# Minibinder interface with a hemerythrin-like protein

The target is a hemerythrin-like domain-containing protein from a Syntrophomonadaceae bacterium, and the sequence used here may be a single domain of it.

Target sequence: MSQEVAAIYTGILEQVMRVEKLKRALSKQILTVKDKKRRLDLICKFLEYDLNKHQLFEQAAVIALSNGEDSIAQHIQALYEPFGDGELIERIRKELGYTHRFIQVMDKAKNQPELLSFTERRMVQEISKYVLAQCRLYTQLKA

Starting binder, 65 residues: MLEEILEVLSEEVREQIKSSPDFEEILEEVESGEGSDFELFRFLSPFFSSMSSKEVQKMFQIFLS

The site is mostly helical. One stretch of the target presents nonpolar L13, V16 and M17 among T10, E14, R18, E20, K21 and R24, and a second contributes H75, A78 and L79. The binder meets them with its helices 4 and 5.

Every structure and binding effect here comes from prediction, so each is a plausible guess and none is a measurement. Swaps are always in the binder. Each design is built on and compared with the template, the best design up to that point.

## Helices 4 and 5 together

The first design swaps F to Y at position 41, S to T at 53 and F to P at 63. Predicted affinity is about level, and the template stays. The binder sits differently, however. F41 on helix 4 lies against the target's L13, E14 and M17, whereas Y41 hydrogen-bonds to H75 and meets A78 and L79. On helix 5, position 53 moves the opposite way, from H75 to L13, E14 and M17. P63 gives up the target's M17 and K21 and only grazes S71. The tie therefore says little about how these residues suit the original pose.

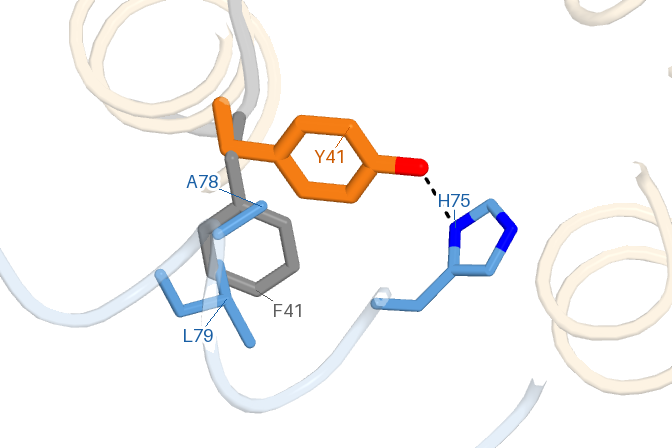
F to Y at position 41 by target H75, A78 and L79, with the old binder laid onto the new pose (old side chain gray, new orange, target blue). Only one of the repeated predictions is pictured each time, with dashes for its possible hydrogen bonds; the text counts only contacts that most of the models share.

## Helix 4 and the surface around target E14

With F to A at position 38, F to L at 41 and S to D at 53, predicted affinity falls sharply, and no reliable pose emerges. In the template, F38 on helix 4 spreads over the target's E14, M17, R18 and K21. A ring can cover both methionine and the nonpolar stems of charged residues, while alanine probably leaves them bare. The other swaps may contribute.

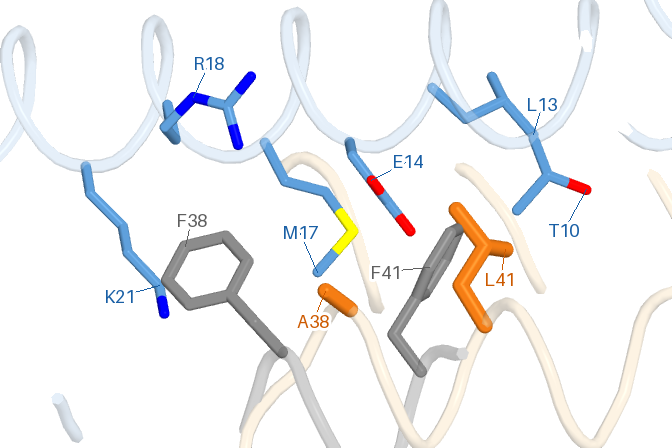
F to L at position 41 and F to A at 38, with target T10, L13, E14, M17, R18 and K21.

Another design combines F to I at position 38, R to A at 42 and S to M at 49, all on helix 4. The calculation strongly disfavors it and cannot place the binder with confidence. Isoleucine lacks the ring's broad face, and alanine cannot make R42's salt bridge to the target's E14. Any relief from moving positive charge away from target R18 apparently fails to compensate. S49 only brushes target M1.

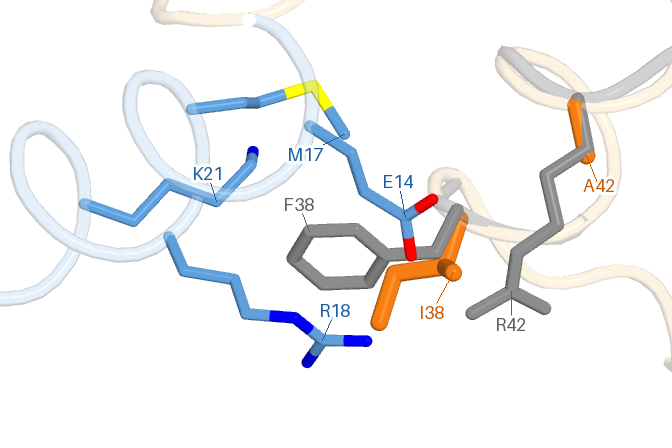
F to I at position 38 and R to A at 42, laid onto the template's pose by target E14, M17, R18 and K21.

Swapping F to Y at position 38, F to Q at 41 and S to N at 49 lowers predicted affinity steeply, leaving the pose uncertain. Position 38 remains aromatic, but glutamine brings a polar amide to where F41 covers the target's L13 and M17. That mismatch is a plausible cause, though the tyrosine is not tested alone.

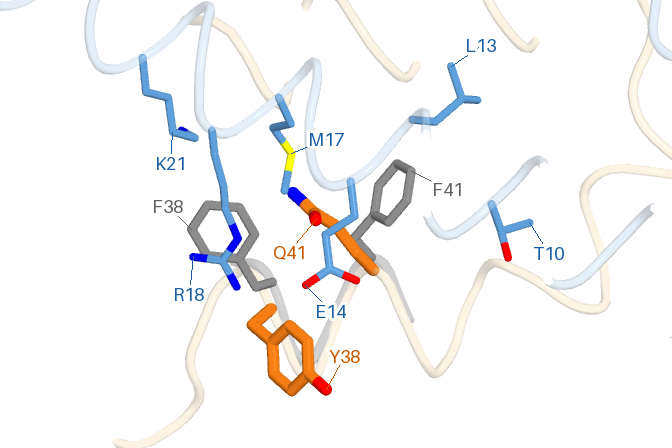
F to Y at position 38 and F to Q at 41, laid onto the template's pose by target L13, E14, M17 and R18.

F to V at position 38, F to Q at 41 and F to Y at 63 are heavily disfavored by the calculation, with no dependable complex. All three template rings touch the target's M17, so shrinking one and making the others more polar probably undermines a shared hydrophobic cluster.

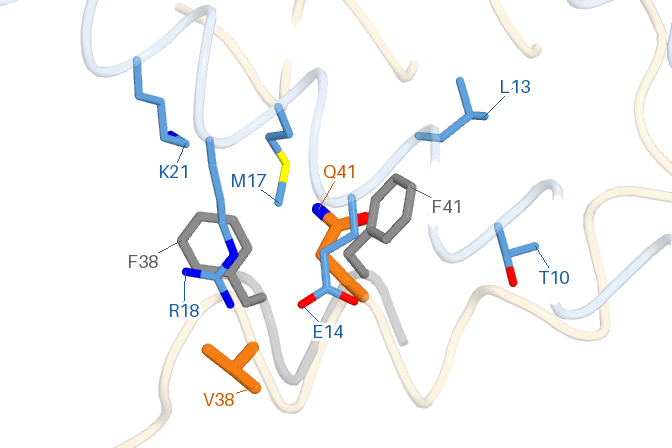
F to Q at position 41 and F to V at 38, laid onto the template's pose by target L13, E14, M17 and R18.

For F to M at position 41, R to L at 42 and V to I at 56, predicted affinity drops a long way, and the binder finds no clear placement. Methionine stays nonpolar, and isoleucine only modestly enlarges V56, which meets the target's H75 and L79 from helix 5. The lost salt bridge to target E14 is the likeliest suspect.

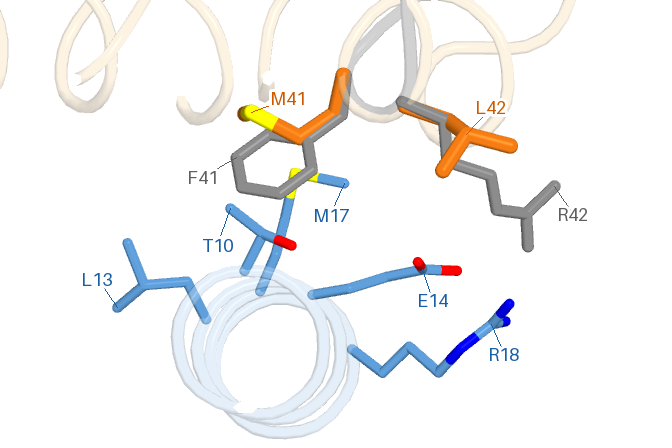
F to M at position 41 and R to L at 42, laid onto the template's pose by target L13, E14, M17 and R18.

## Positions 37 and 56, facing target K21 and H75

The combination of D to E at position 37, V to F at 56 and S to A at 65 is favored by the calculation and becomes the template. E37 on helix 4 keeps the salt bridge to the target's K21. F56 meets target H75 and L79 as valine does, and its larger surface may fill that space better. Terminal A65 loses a backbone hydrogen bond to target R24.

Elsewhere, binder F41 gains contact with T10 and Q57 with L79, while F38 lets go of K21 and F48 draws back from T10. No single swap can take the credit.

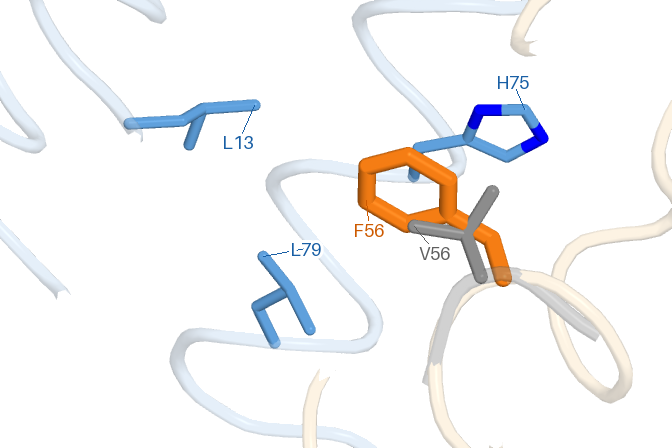
V to F at position 56, with target L13, H75 and L79.

Predicted affinity falls steeply with E to K at position 37, F to L at 48 and F to W at 56, and the pose is unresolved. Lysine would face the target's K21 with a like charge, and tryptophan may be too bulky beside H75 and L79. F48, on helix 4, only skims target T10 and H75, so it has little contact to lose.

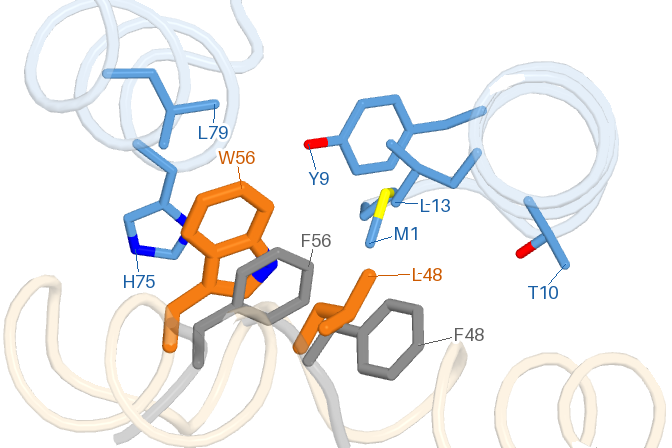
F to W at position 56 and F to L at 48, with target Y9, T10, L13, H75 and L79.

## Both helices around target L13, V16 and M17

The calculation strongly disfavors F to D at position 41 combined with F to Y at both 60 and 63, and gives no trustworthy pose. Aspartate would put negative charge against the target's L13 and near E14. On helix 5, F60 rests on target V16, M17 and L79, a nonpolar surface with little to offer a hydroxyl.

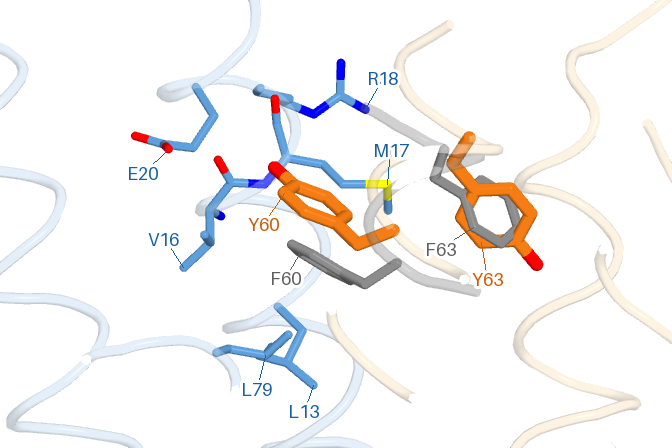
F to Y at positions 60 and 63, laid onto the template's pose by target V16, M17, E20 and L79.

S to H at position 49, F to V at 60 and L to Q at 64 bring a large fall in predicted affinity, with no settled binding mode. Valine probably cannot span the patch under F60. Glutamine makes position 64 polar where leucine lies along the target's M17 and E20. S49 is peripheral, just reaching target S71 and H75.

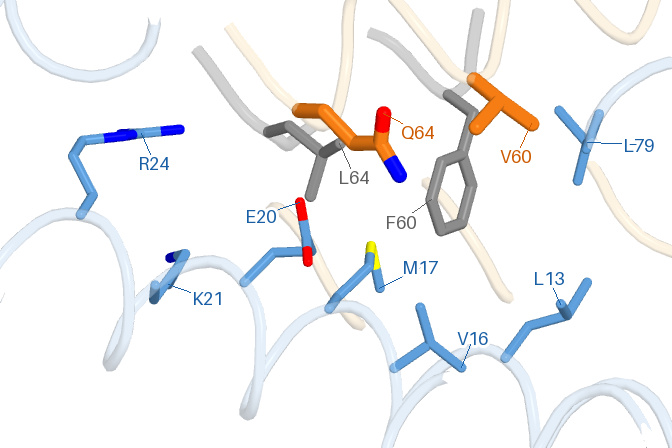
L to Q at position 64 and F to V at 60, with target V16, M17, E20, R24 and L79.

A design with S to N at position 19, F to L at 41 and M to F at 51 is strongly disfavored by the calculation, although it yields a pose. Position 19, on helix 2, has no consistent contact either way, and loop position 51 keeps its backbone hydrogen bond to the target's H75. L41 retains target T10, L13 and E14 but loses M17.

Binder R42 shifts its side-chain packing from E14 to T10, Q57 leaves L79, and F63 loses its backbone hydrogen bond to K21. Meanwhile S45 gains a hydrogen bond to T10 and F48 reaches Y9. These mixed changes do not explain so large a drop.

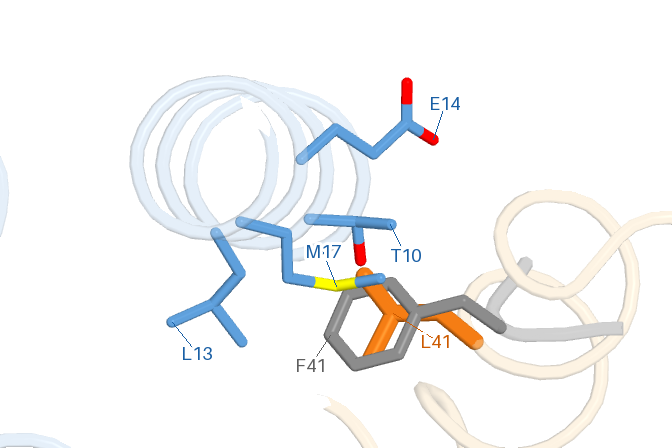
F to L at position 41, with target T10, L13, E14 and M17.

When R goes to Y at position 42, S to T at 53 and F to H at 60, predicted affinity plunges and the placement becomes unreliable. Tyrosine has no charge to pair with the target's E14, and histidine is a smaller, more polar cover for V16 and M17. Either could matter more than position 53, which now hardly reaches the target.

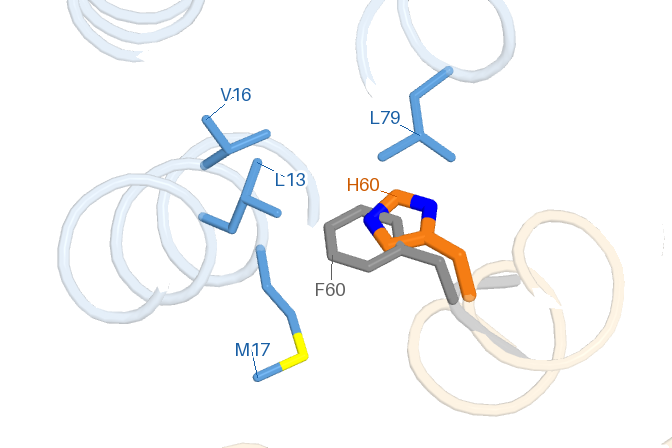
F to H at position 60, with target L13, V16, M17 and L79.

E to Y at position 37, S to D at 49 and F to N at 63 are disfavored by a wide margin in the calculation, which settles on no pose. The salt bridge to the target's K21 cannot form, and asparagine is presumably a poor substitute for a ring against M17. The role of the new charge at position 49 is unclear.

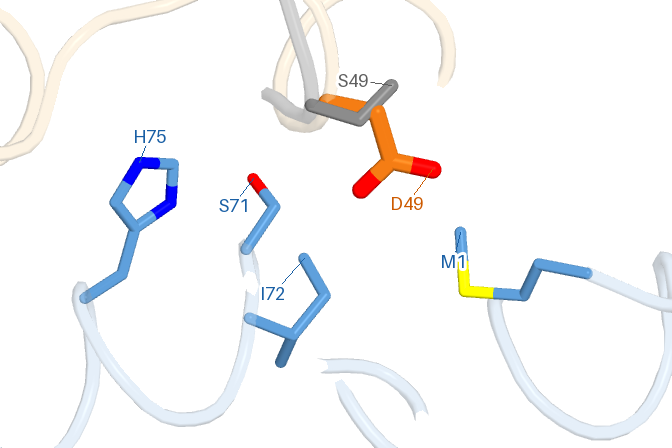
S to D at position 49, laid onto the template's pose by target M1, S71, I72 and H75.

Predicted affinity also falls far with E to P at position 37, F to Q at 38 and F to M at 56, again without a credible pose. Proline removes the charge facing the target's K21 and may disturb helix 4. The other swaps take away the rings covering target M17 and R18 on one side and H75 and L79 on the other.

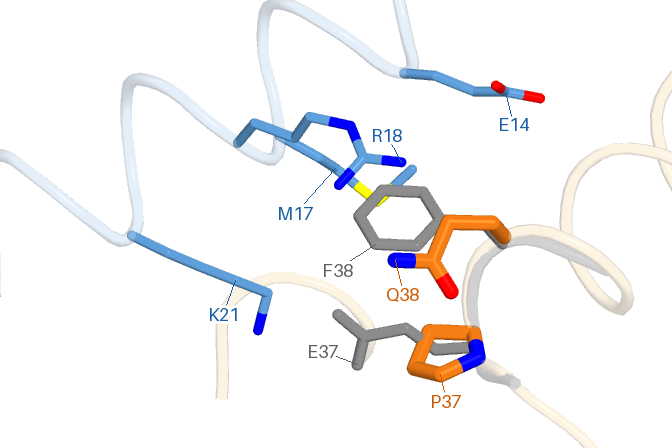
F to Q at position 38 and E to P at 37, laid onto the template's pose by target E14, M17, R18 and K21.

Swapping E to I at position 37, F to Y at 60 and L to W at 64 cuts predicted affinity severely, and the complex is poorly defined. Besides forfeiting the salt bridge to the target's K21, this design adds a hydroxyl near V16 and considerable bulk beside M17 and E20, which may crowd helix 5.

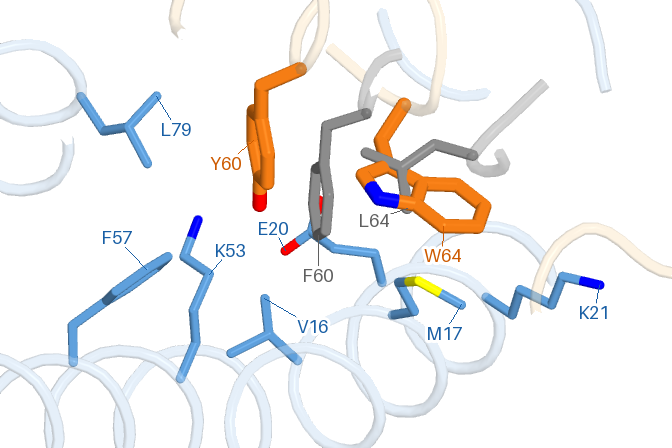
L to W at position 64 and F to Y at 60, with target V16, M17, E20, K21 and L79.

With F to L at position 41, F to M at 60 and F to L at 63, the calculation strongly disfavors the design but does place it. L41 keeps the contacts of F41. M60 trades the target's V16, M17 and L79 for L13, and L63 scarcely reaches M17. Binder Q57 also loses L79, while E37 gains M17 and F48 gains Y9 and L13. The losses cluster on helix 5, suggesting that nonpolar character alone cannot replace its rings.

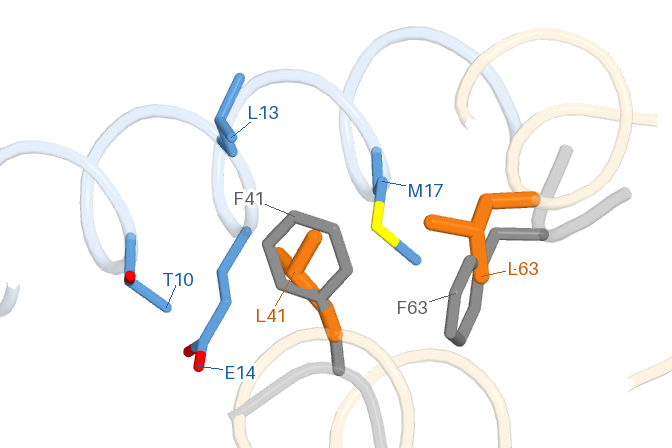
F to L at positions 41 and 63, with target T10, L13, E14 and M17.

## Positions 41, 48 and 53, toward target T10 and H75

Predicted affinity rises with F to L at position 41, F to L at 48 and S to G at 53, and this design becomes the template. L41 leaves the target's M17 but holds T10, L13 and E14. L48 rests against target Y9 and makes a backbone hydrogen bond to H75, where F48 is only loosely engaged. G53, like serine, stays at the fringe.

Binder S45 gains a hydrogen bond to T10, S49 reaches M1 and F56 reaches Y9, while F60 loses L79 and F63 its hydrogen bond to K21. Smaller side chains may let helix 4 settle closer. Both leucines also occur in disfavored designs, so the predicted gain belongs to the combination.

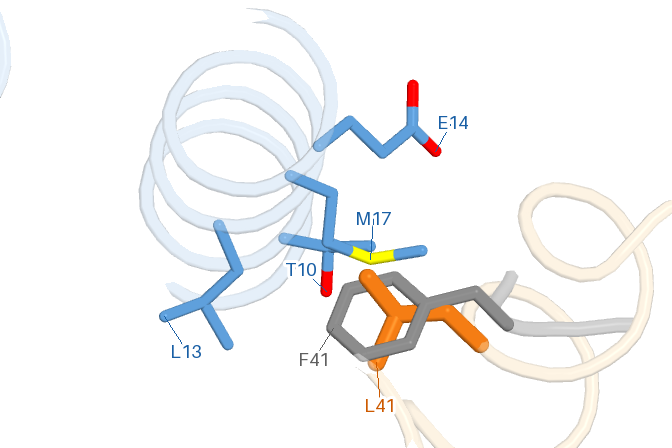
F to L at position 41, with target T10, L13, E14 and M17.

## The resulting interface

This last design is the best overall, with a confidently modelled interface and predicted affinity far above the start. It carries E37, L41, L48, G53, F56 and A65.

Final binder: MLEEILEVLSEEVREQIKSSPDFEEILEEVESGEGSEFELLRFLSPFLSSMSGKEFQKMFQIFLA

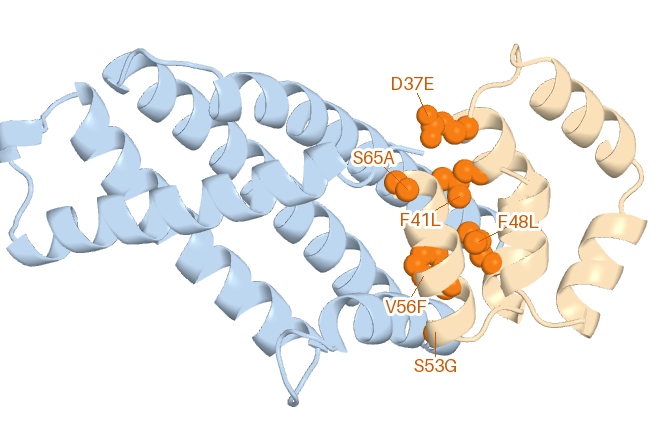
The whole final complex, with the target pale blue, the binder pale orange and side chains that differ from the start as orange spheres.

The predictions favor a hydrophobic center, with binder F38, F60, F63 and L64 around the target's M17, and F56 across Y9, L13, H75 and L79. Position 41 accepts phenylalanine or, in suitable company, leucine, and leucine also fits at 48. At the rim they favor an acid at position 37 for target K21, arginine at 42 for E14, and serine at 45 to hydrogen-bond with T10.

The predictions argue against removing either salt bridge, replacing the phenylalanines at 38 and 60, putting polar side chains into the center of this pose, or using tryptophan at 56 or 64. Because every design changes several residues at once, each of these preferences is an inference from combined swaps.